Fitting a small helical binder to a mixed polar surface

A protein surface that mixes charged, polar and oily side chains poses an awkward chemical problem. A binder gains by covering the oily parts, but it also strips water from their polar neighbors, which then need new partners. Our target, a DUF2007 domain-containing protein from Bacteroidota, presents such a surface.

The target sequence is: MKNHIKIFTSDSITVHRMADVLENNNISVIVKDETESSRLAGFGVPENSVELFVSQEDAQKAQELIASIS

The starting design, an 86-residue minibinder, is: SAEYEKFSPAQQQAIDDILLAVRRYGKAKKRAGKLSPEELVERSLRFLANIASAFLKRKGFSEAQQRAMMAYMREEALKILERILQ

A model of the two together, with the target as the first chain:
């Protein structure tokens, strides 16, 4: 966890699609989705609120892979 | 499945994207280990409803199409969640 950085922010479906691509290429990911907490606190579900994290050592490879399929 | 094949390619792509997100959500909640099986299913189906309603509307599917797709995805999500809980 300490060496994880955020590389991508989007809606839930897009982030999970990218996360799946990265994992299929042997890059571990963490998806941070606060949609449930936001709705419980009375806030709407904001677009582009879902965040994708990877380790620092995987960051360049992950970003290149995401760019190649965008 | 025969029901899946009756959906258009655009509908199939949306279904695939949504169910992938549900599968990943369910797995993450299972790994966290804080929910009973019943709570995990309830939370995952609520997640499905929340993300699908906005997405299908934005894609421009009709109300009838959205209902059929949602019914299908709910049944598939239950199968996915059953396997996660095994």
């Amino acid at each position: 966890m300490k060496n994880h950085i955020k590389i991508f922010t989007s809606d839930s479906i897009t982030v999970h699609r990218m996360a799946d691509v990265l994992e299929n290429n042997n890059i571990s990911v963490i998806v941070k989705d606060e949609t449930e907490s936001s709705r419980l606190a009375g806030f709407g579900v904001p677009e582009n609120s879902v965040e994708l994290f990877v380790s620092q050592e995987d960051a360049q490879k992950a970003q290149e892979l995401i760019a190649s399929i965008s | 499945s025969a029901e899946y094949e009756k959906f258009s390619p655009a509908q199939q792509q949306a279904i695939d994207d949504i169910l992938l997100a549900v599968r990943r959500y369910g797995k993450a909640k299972k790994r966290a280990g804080k929910l009973s099986p019943e709570e995990l299913v309830e939370r995952s189906l609520r997640f499905l409803a929340n993300i699908a309603s906005a997405f299908l509307k934005r894609k421009g599917f009709s109300e009838a199409q959205q209902r059929a797709m949602m019914a299908y995805m709910r049944e598939e999500a239950l199968k996915i969640l059953e396997r996660i809980l095994q």

All structures and binding effects described here are computed, and none is measured. Each design makes one substitution in the incumbent, the best binder so far.

Our model suggests that R24L greatly hinders recognition of the target. On the binder's second helix, R24 hydrogen-bonds to target H16, rests against H16 and A19, and forms a salt bridge with E23. Leucine can supply neither polar interaction, which may be why the variant has no reliable docked position.

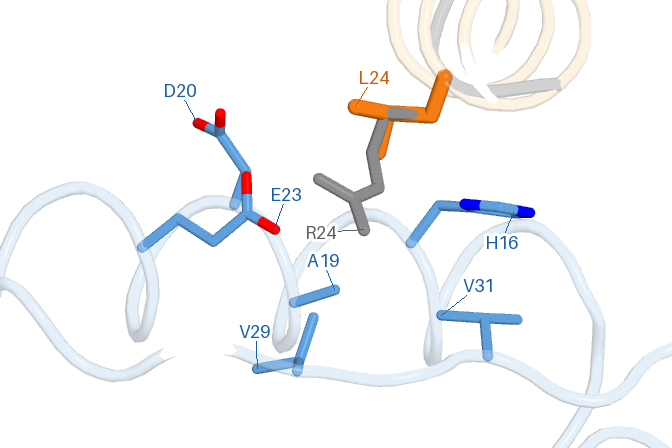
R24L laid onto the earlier design's pose, with the old side chain gray, the new one orange, and target residues including H16, A19 and E23 blue. Throughout, dashed lines are the polar contacts of just the one model drawn; only those that persist from model to model count as bonds in the text.

For L20N, predicted binding is lower. Binder L20, also on the second helix, lies against target R17 and D20. Even charged residues have carbon segments that leucine can cover, and polar asparagine probably suits them less, though its own contacts are uncertain.

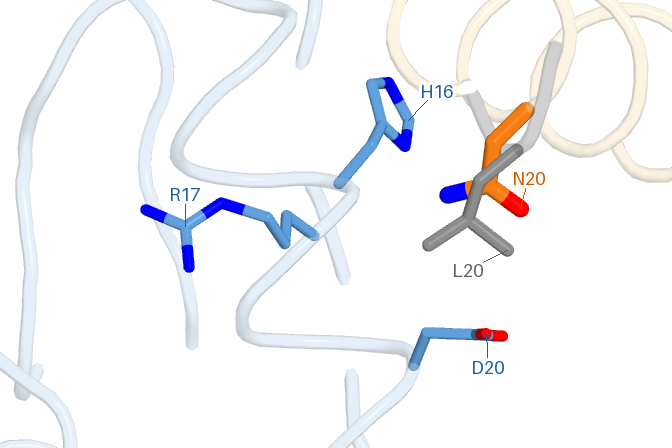
L20N beside target H16, R17 and D20.

In the modelled complex, R24E is a strongly affinity-reducing change. It puts a negative charge where the binder's arginine pairs with target E23. No dependable arrangement emerges, but attraction turning into repulsion is a plausible cause.

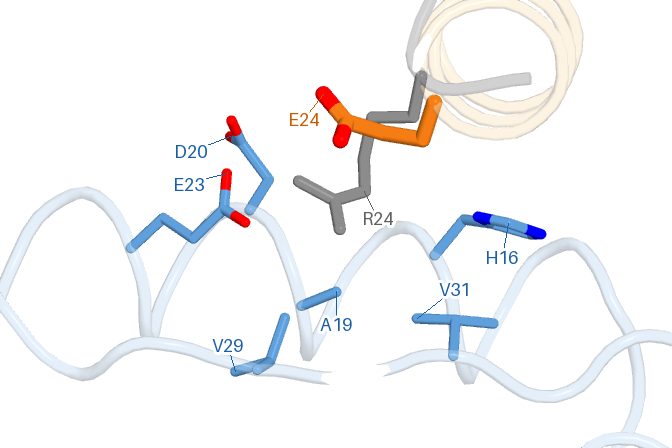
R24E with target H16, A19, D20 and E23.

The F55V substitution sharply reduces predicted affinity. F55, on the binder's third helix, lays its ring against target I13. Valine is also hydrophobic, but it is short and branched and may not reach. The model cannot place this variant with confidence.

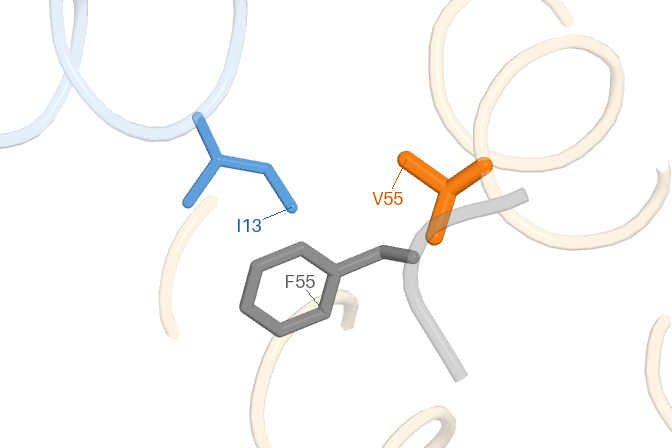
F55V next to target I13.

After N50D, the binder is expected to hold the target far more loosely than the incumbent does. N50, on the third helix, only grazes target R39. An aspartate near an arginine sounds attractive, yet the variant has no settled binding geometry, and that faint original contact does not explain so large a loss.

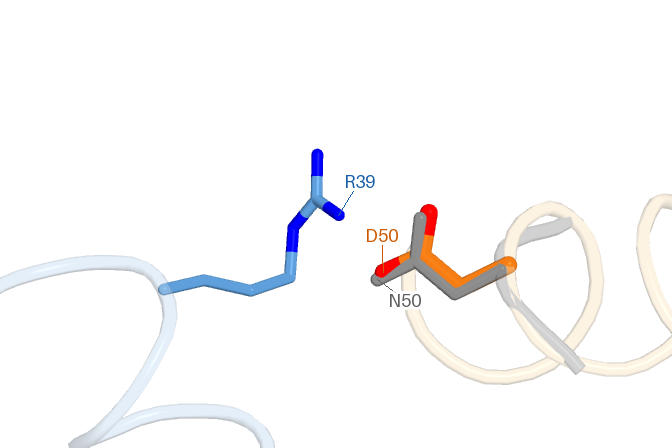
N50D laid onto the earlier design's pose, near target R39.

Basically, F55M pushes computed binding downward, though less than valine does. Methionine is long enough that it might recover some of the ring's contact with target I13, but it is flexible and has no flat face. Its actual placement remains unclear.

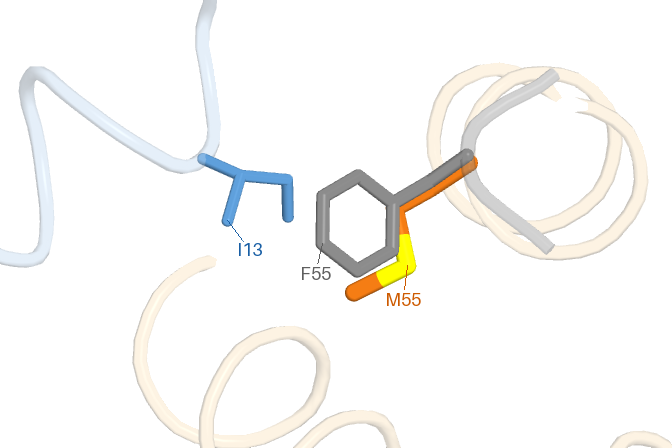
F55M next to target I13.

Our model suggests that F55G severely hinders recognition. Glycine removes the side chain that covers target I13 and also tends to destabilize helices. Either effect could explain why no convincing complex appears.

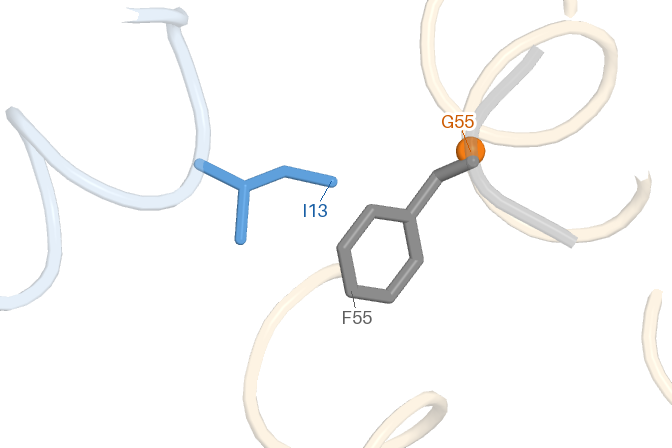
F55G laid onto the earlier design's pose, beside target I13.

For F55H, predicted binding is higher, and this design becomes the incumbent. Histidine keeps the contact with target I13. Elsewhere, binder F47 comes to rest on target D33 and T35, while binder R43 stops packing against target E36. Taken with valine, methionine and glycine, this suggests that position 55 favors a flat ring, and that a smaller, more polar one lets the helix settle differently.

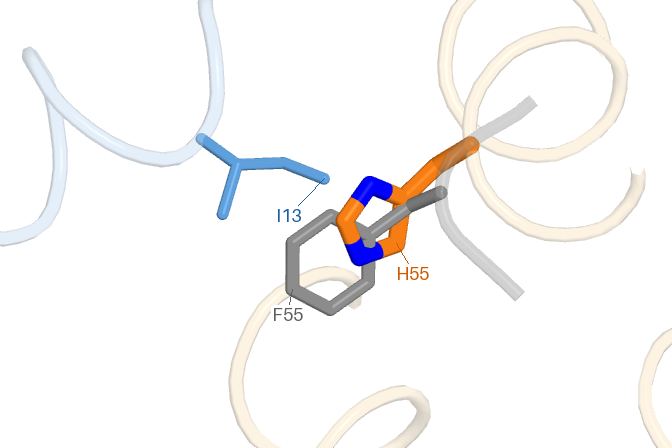
F55H next to target I13.

In the modelled complex, R24Y is a strongly affinity-reducing change. The incumbent's arginine lies along target H16 and A19 and pairs with E23. Tyrosine offers bulk and a hydroxyl, but presumably cannot stand in for a flexible chain with a charged tip. How this variant would dock is unresolved.

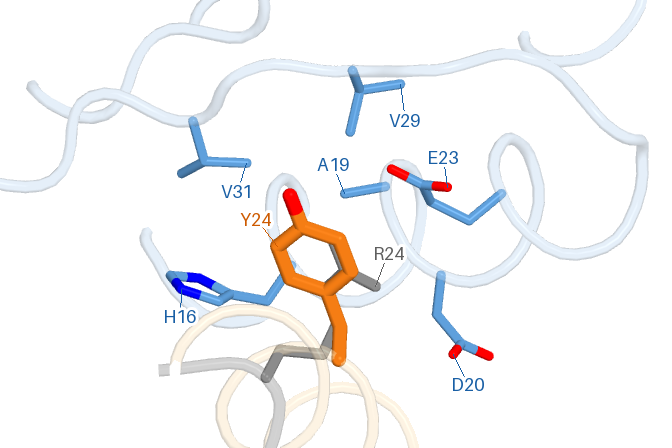
R24Y with target H16, A19, D20 and E23.

The F47Y substitution enhances predicted affinity and joins H55 in the incumbent. This third-helix ring still sits on target D33 and T35, and now also hydrogen-bonds to H16 and D33. The added hydroxyl probably helps by giving polar neighbors a partner while preserving the packing. There are apparent costs: binder N50 loses a hydrogen bond to target R39, and binder R46 leaves target E36 and ends up near the similarly charged R39.

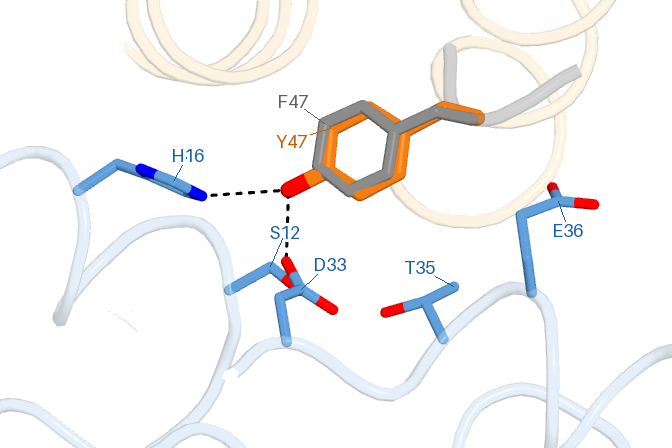
F47Y among target S12, H16, D33, T35 and E36.

After R24L, now made alongside Y47 and H55, the binder is expected to grip far more loosely than the incumbent does. Leucine again cannot replace the hydrogen bond to target H16 or the salt bridge to E23, and again no trustworthy complex results. Gains on the third helix do not seem to make this arginine dispensable.

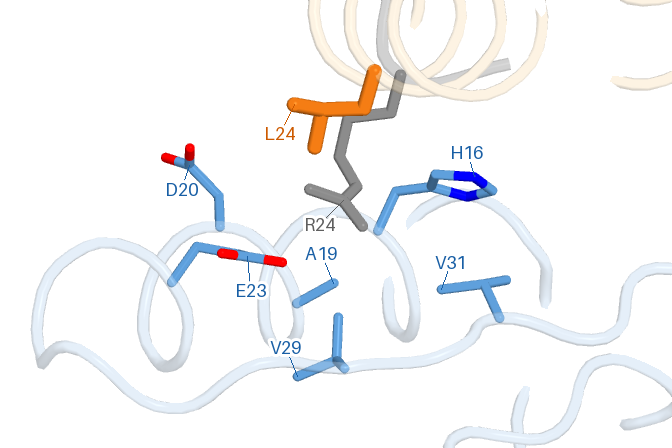
R24L with target H16, A19, D20 and E23.

R24Q pushes computed binding steeply downward. Glutamine still touches target H16, but loses the hydrogen bond to it, the contact with A19 and the salt bridge with E23. Binder R58 also loses its salt bridge to target D11, so the disturbance appears to spread across the interface.

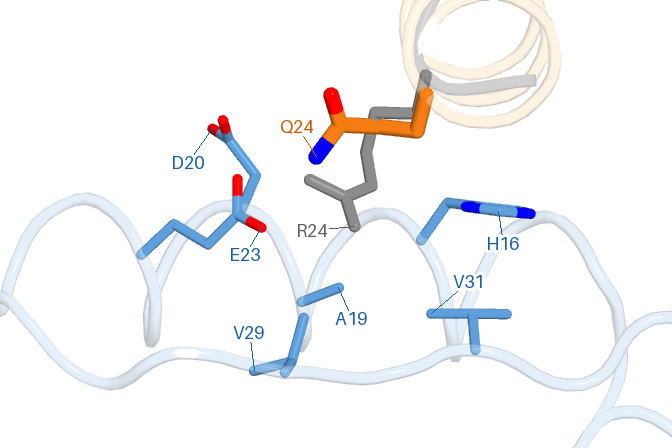
R24Q with target H16, A19, D20 and E23.

Our model suggests that A21N greatly hinders recognition. A21, on the binder's second helix, presses its methyl group against target H16. The variant cannot be positioned reliably, but a likely reading is that the larger, polar asparagine crowds a spot where the two proteins come close.

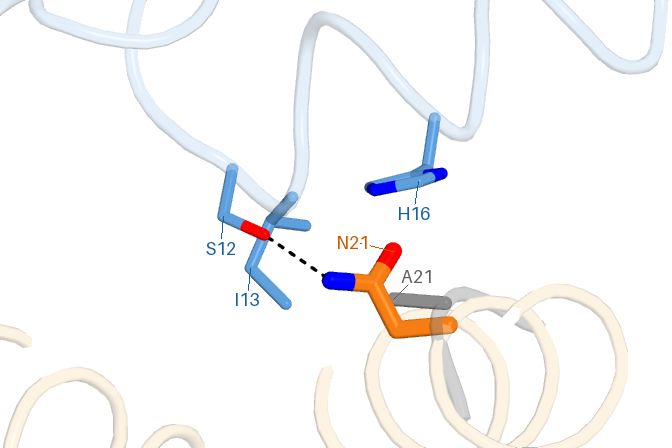
A21N near target S12, I13 and H16.

For V41I, predicted binding is about steady, and the incumbent stays. Neither side chain at this third-helix position makes a lasting contact with the target, so the extra carbon presumably has little to act on.

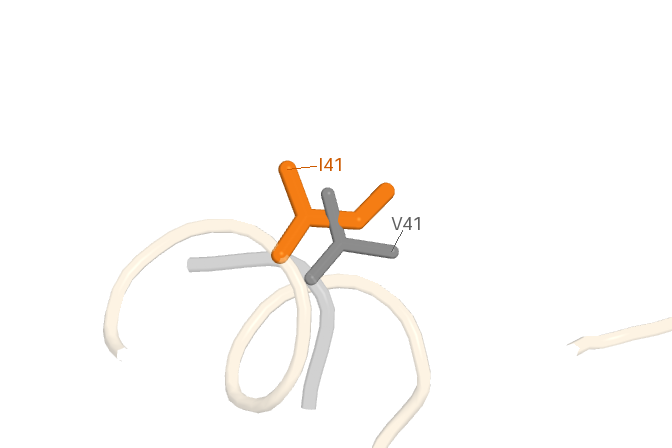
V41I, with no target residue close enough to be drawn.

In the modelled complex, I51L is a roughly affinity-neutral change and is not kept. I51, on the third helix, only brushes target S12, I13 and T35, whereas leucine settles against I13. Binder Y25 and Y47 gain packing on target E36, binder N50 hydrogen-bonds to the backbone of target T35, and binder R46 is no longer close to target R39. Against that, binder I18 loses touch with target I13. The contacts look better overall and do not explain the tie.

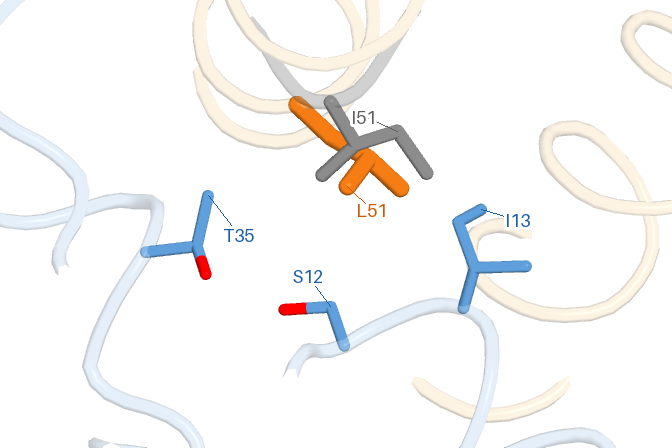
I51L near target S12, I13 and T35.

The L20T substitution reduces predicted affinity. Threonine keeps leucine's contact with target D20, binder R23 gains a salt bridge to that aspartate, and binder R46 parts from target R39. These changes do not account for the loss. Since asparagine also fares worse, position 20 may prefer a larger nonpolar side chain, or one that favors a helix as leucine does.

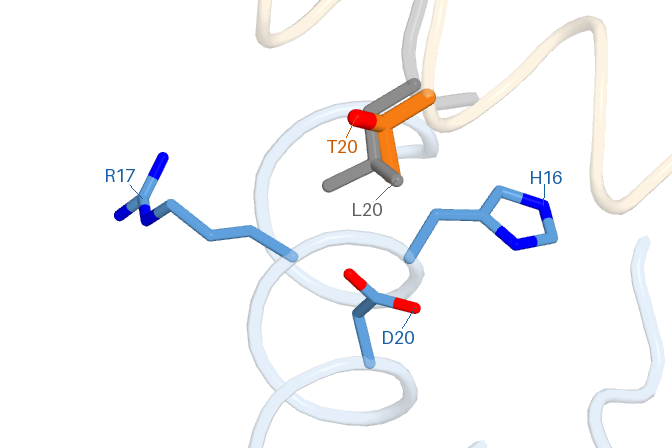
L20T beside target H16, R17 and D20.

After R24N, the binder is expected to hold on much more loosely than the incumbent does. Asparagine both touches and hydrogen-bonds to target H16, but misses A19 and E23. Satisfying the histidine is apparently insufficient, which points to arginine's combination of reach and positive charge.

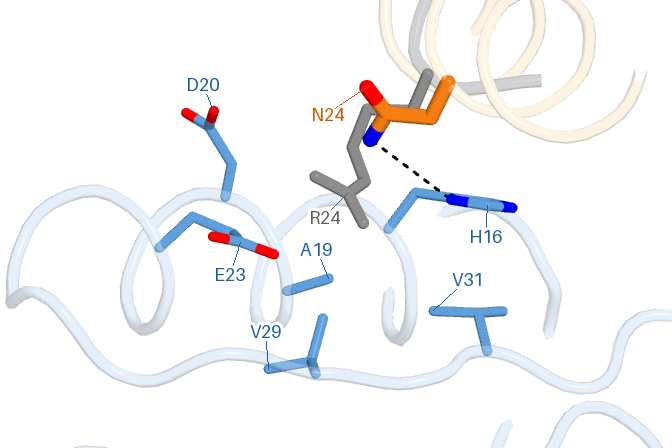
R24N with target H16, A19, D20 and E23.

Basically, I51Q pushes computed binding upward, and it is kept. Where isoleucine only skims the surface, glutamine fits against target S12, I13 and V45. Binder A21 gains contact with target I13, and binder Y25 packs against and hydrogen-bonds to target E36. Meanwhile binder D17 leaves target I13, and binder Y47 gives up its hydrogen bonds to target H16 and D33. Glutamine reaches farther than isoleucine or leucine, and its carbon stem and polar tip may better match this mixed patch.

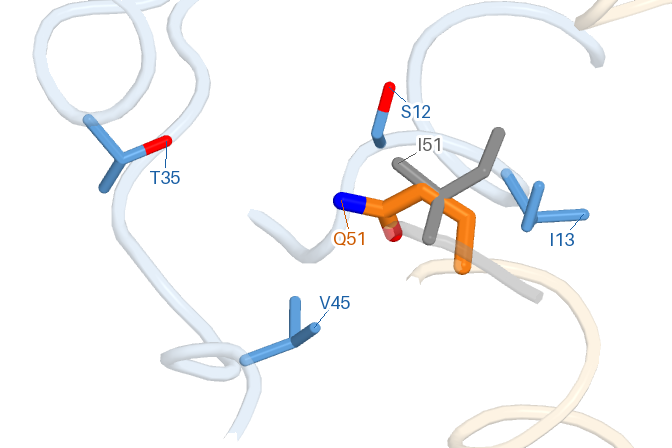
I51Q among target S12, I13, T35 and V45.

The best design overall carries F47Y, I51Q and F55H. It is predicted to bind far better than the start, with a confidently modelled interface.

Its sequence is: SAEYEKFSPAQQQAIDDILLAVRRYGKAKKRAGKLSPEELVERSLRYLANQASAHLKRKGFSEAQQRAMMAYMREEALKILERILQ

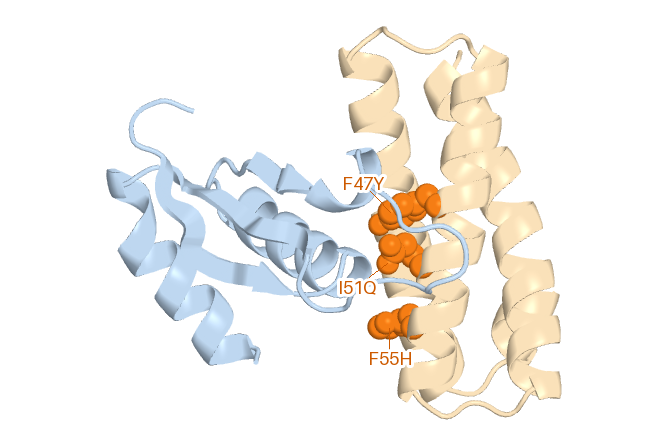
The whole final complex, with the target pale blue, the binder pale orange, and side chains that differ from the start shown as orange spheres.

On the binder's second helix, the predictions favor arginine at position 24, long enough to cross target H16 and A19 and charged to pair with E23. They also favor a small alanine at 21, close against target I13 and H16, and a nonpolar leucine at 20 over target D20.

On the third helix, they favor a ring at 55 against target I13, with histidine ahead of phenylalanine, and glutamine at 51 spanning target S12, I13 and V45. Tyrosine is preferred at 47, although its partners depend on its surroundings: in the final model it packs against and hydrogen-bonds to target S12. Around this center, binder Y25, K29 and R43 engage target E36, and binder R58 pairs with target D11, though no substitution tests those positions.

The predictions argue against neutral or acidic replacements at binder position 24, small polar residues at 20, asparagine at 21, aspartate at 50, and giving up the ring at 55. Around target I13 and its polar neighbors, they favor side chains that pack well and also carry a polar group.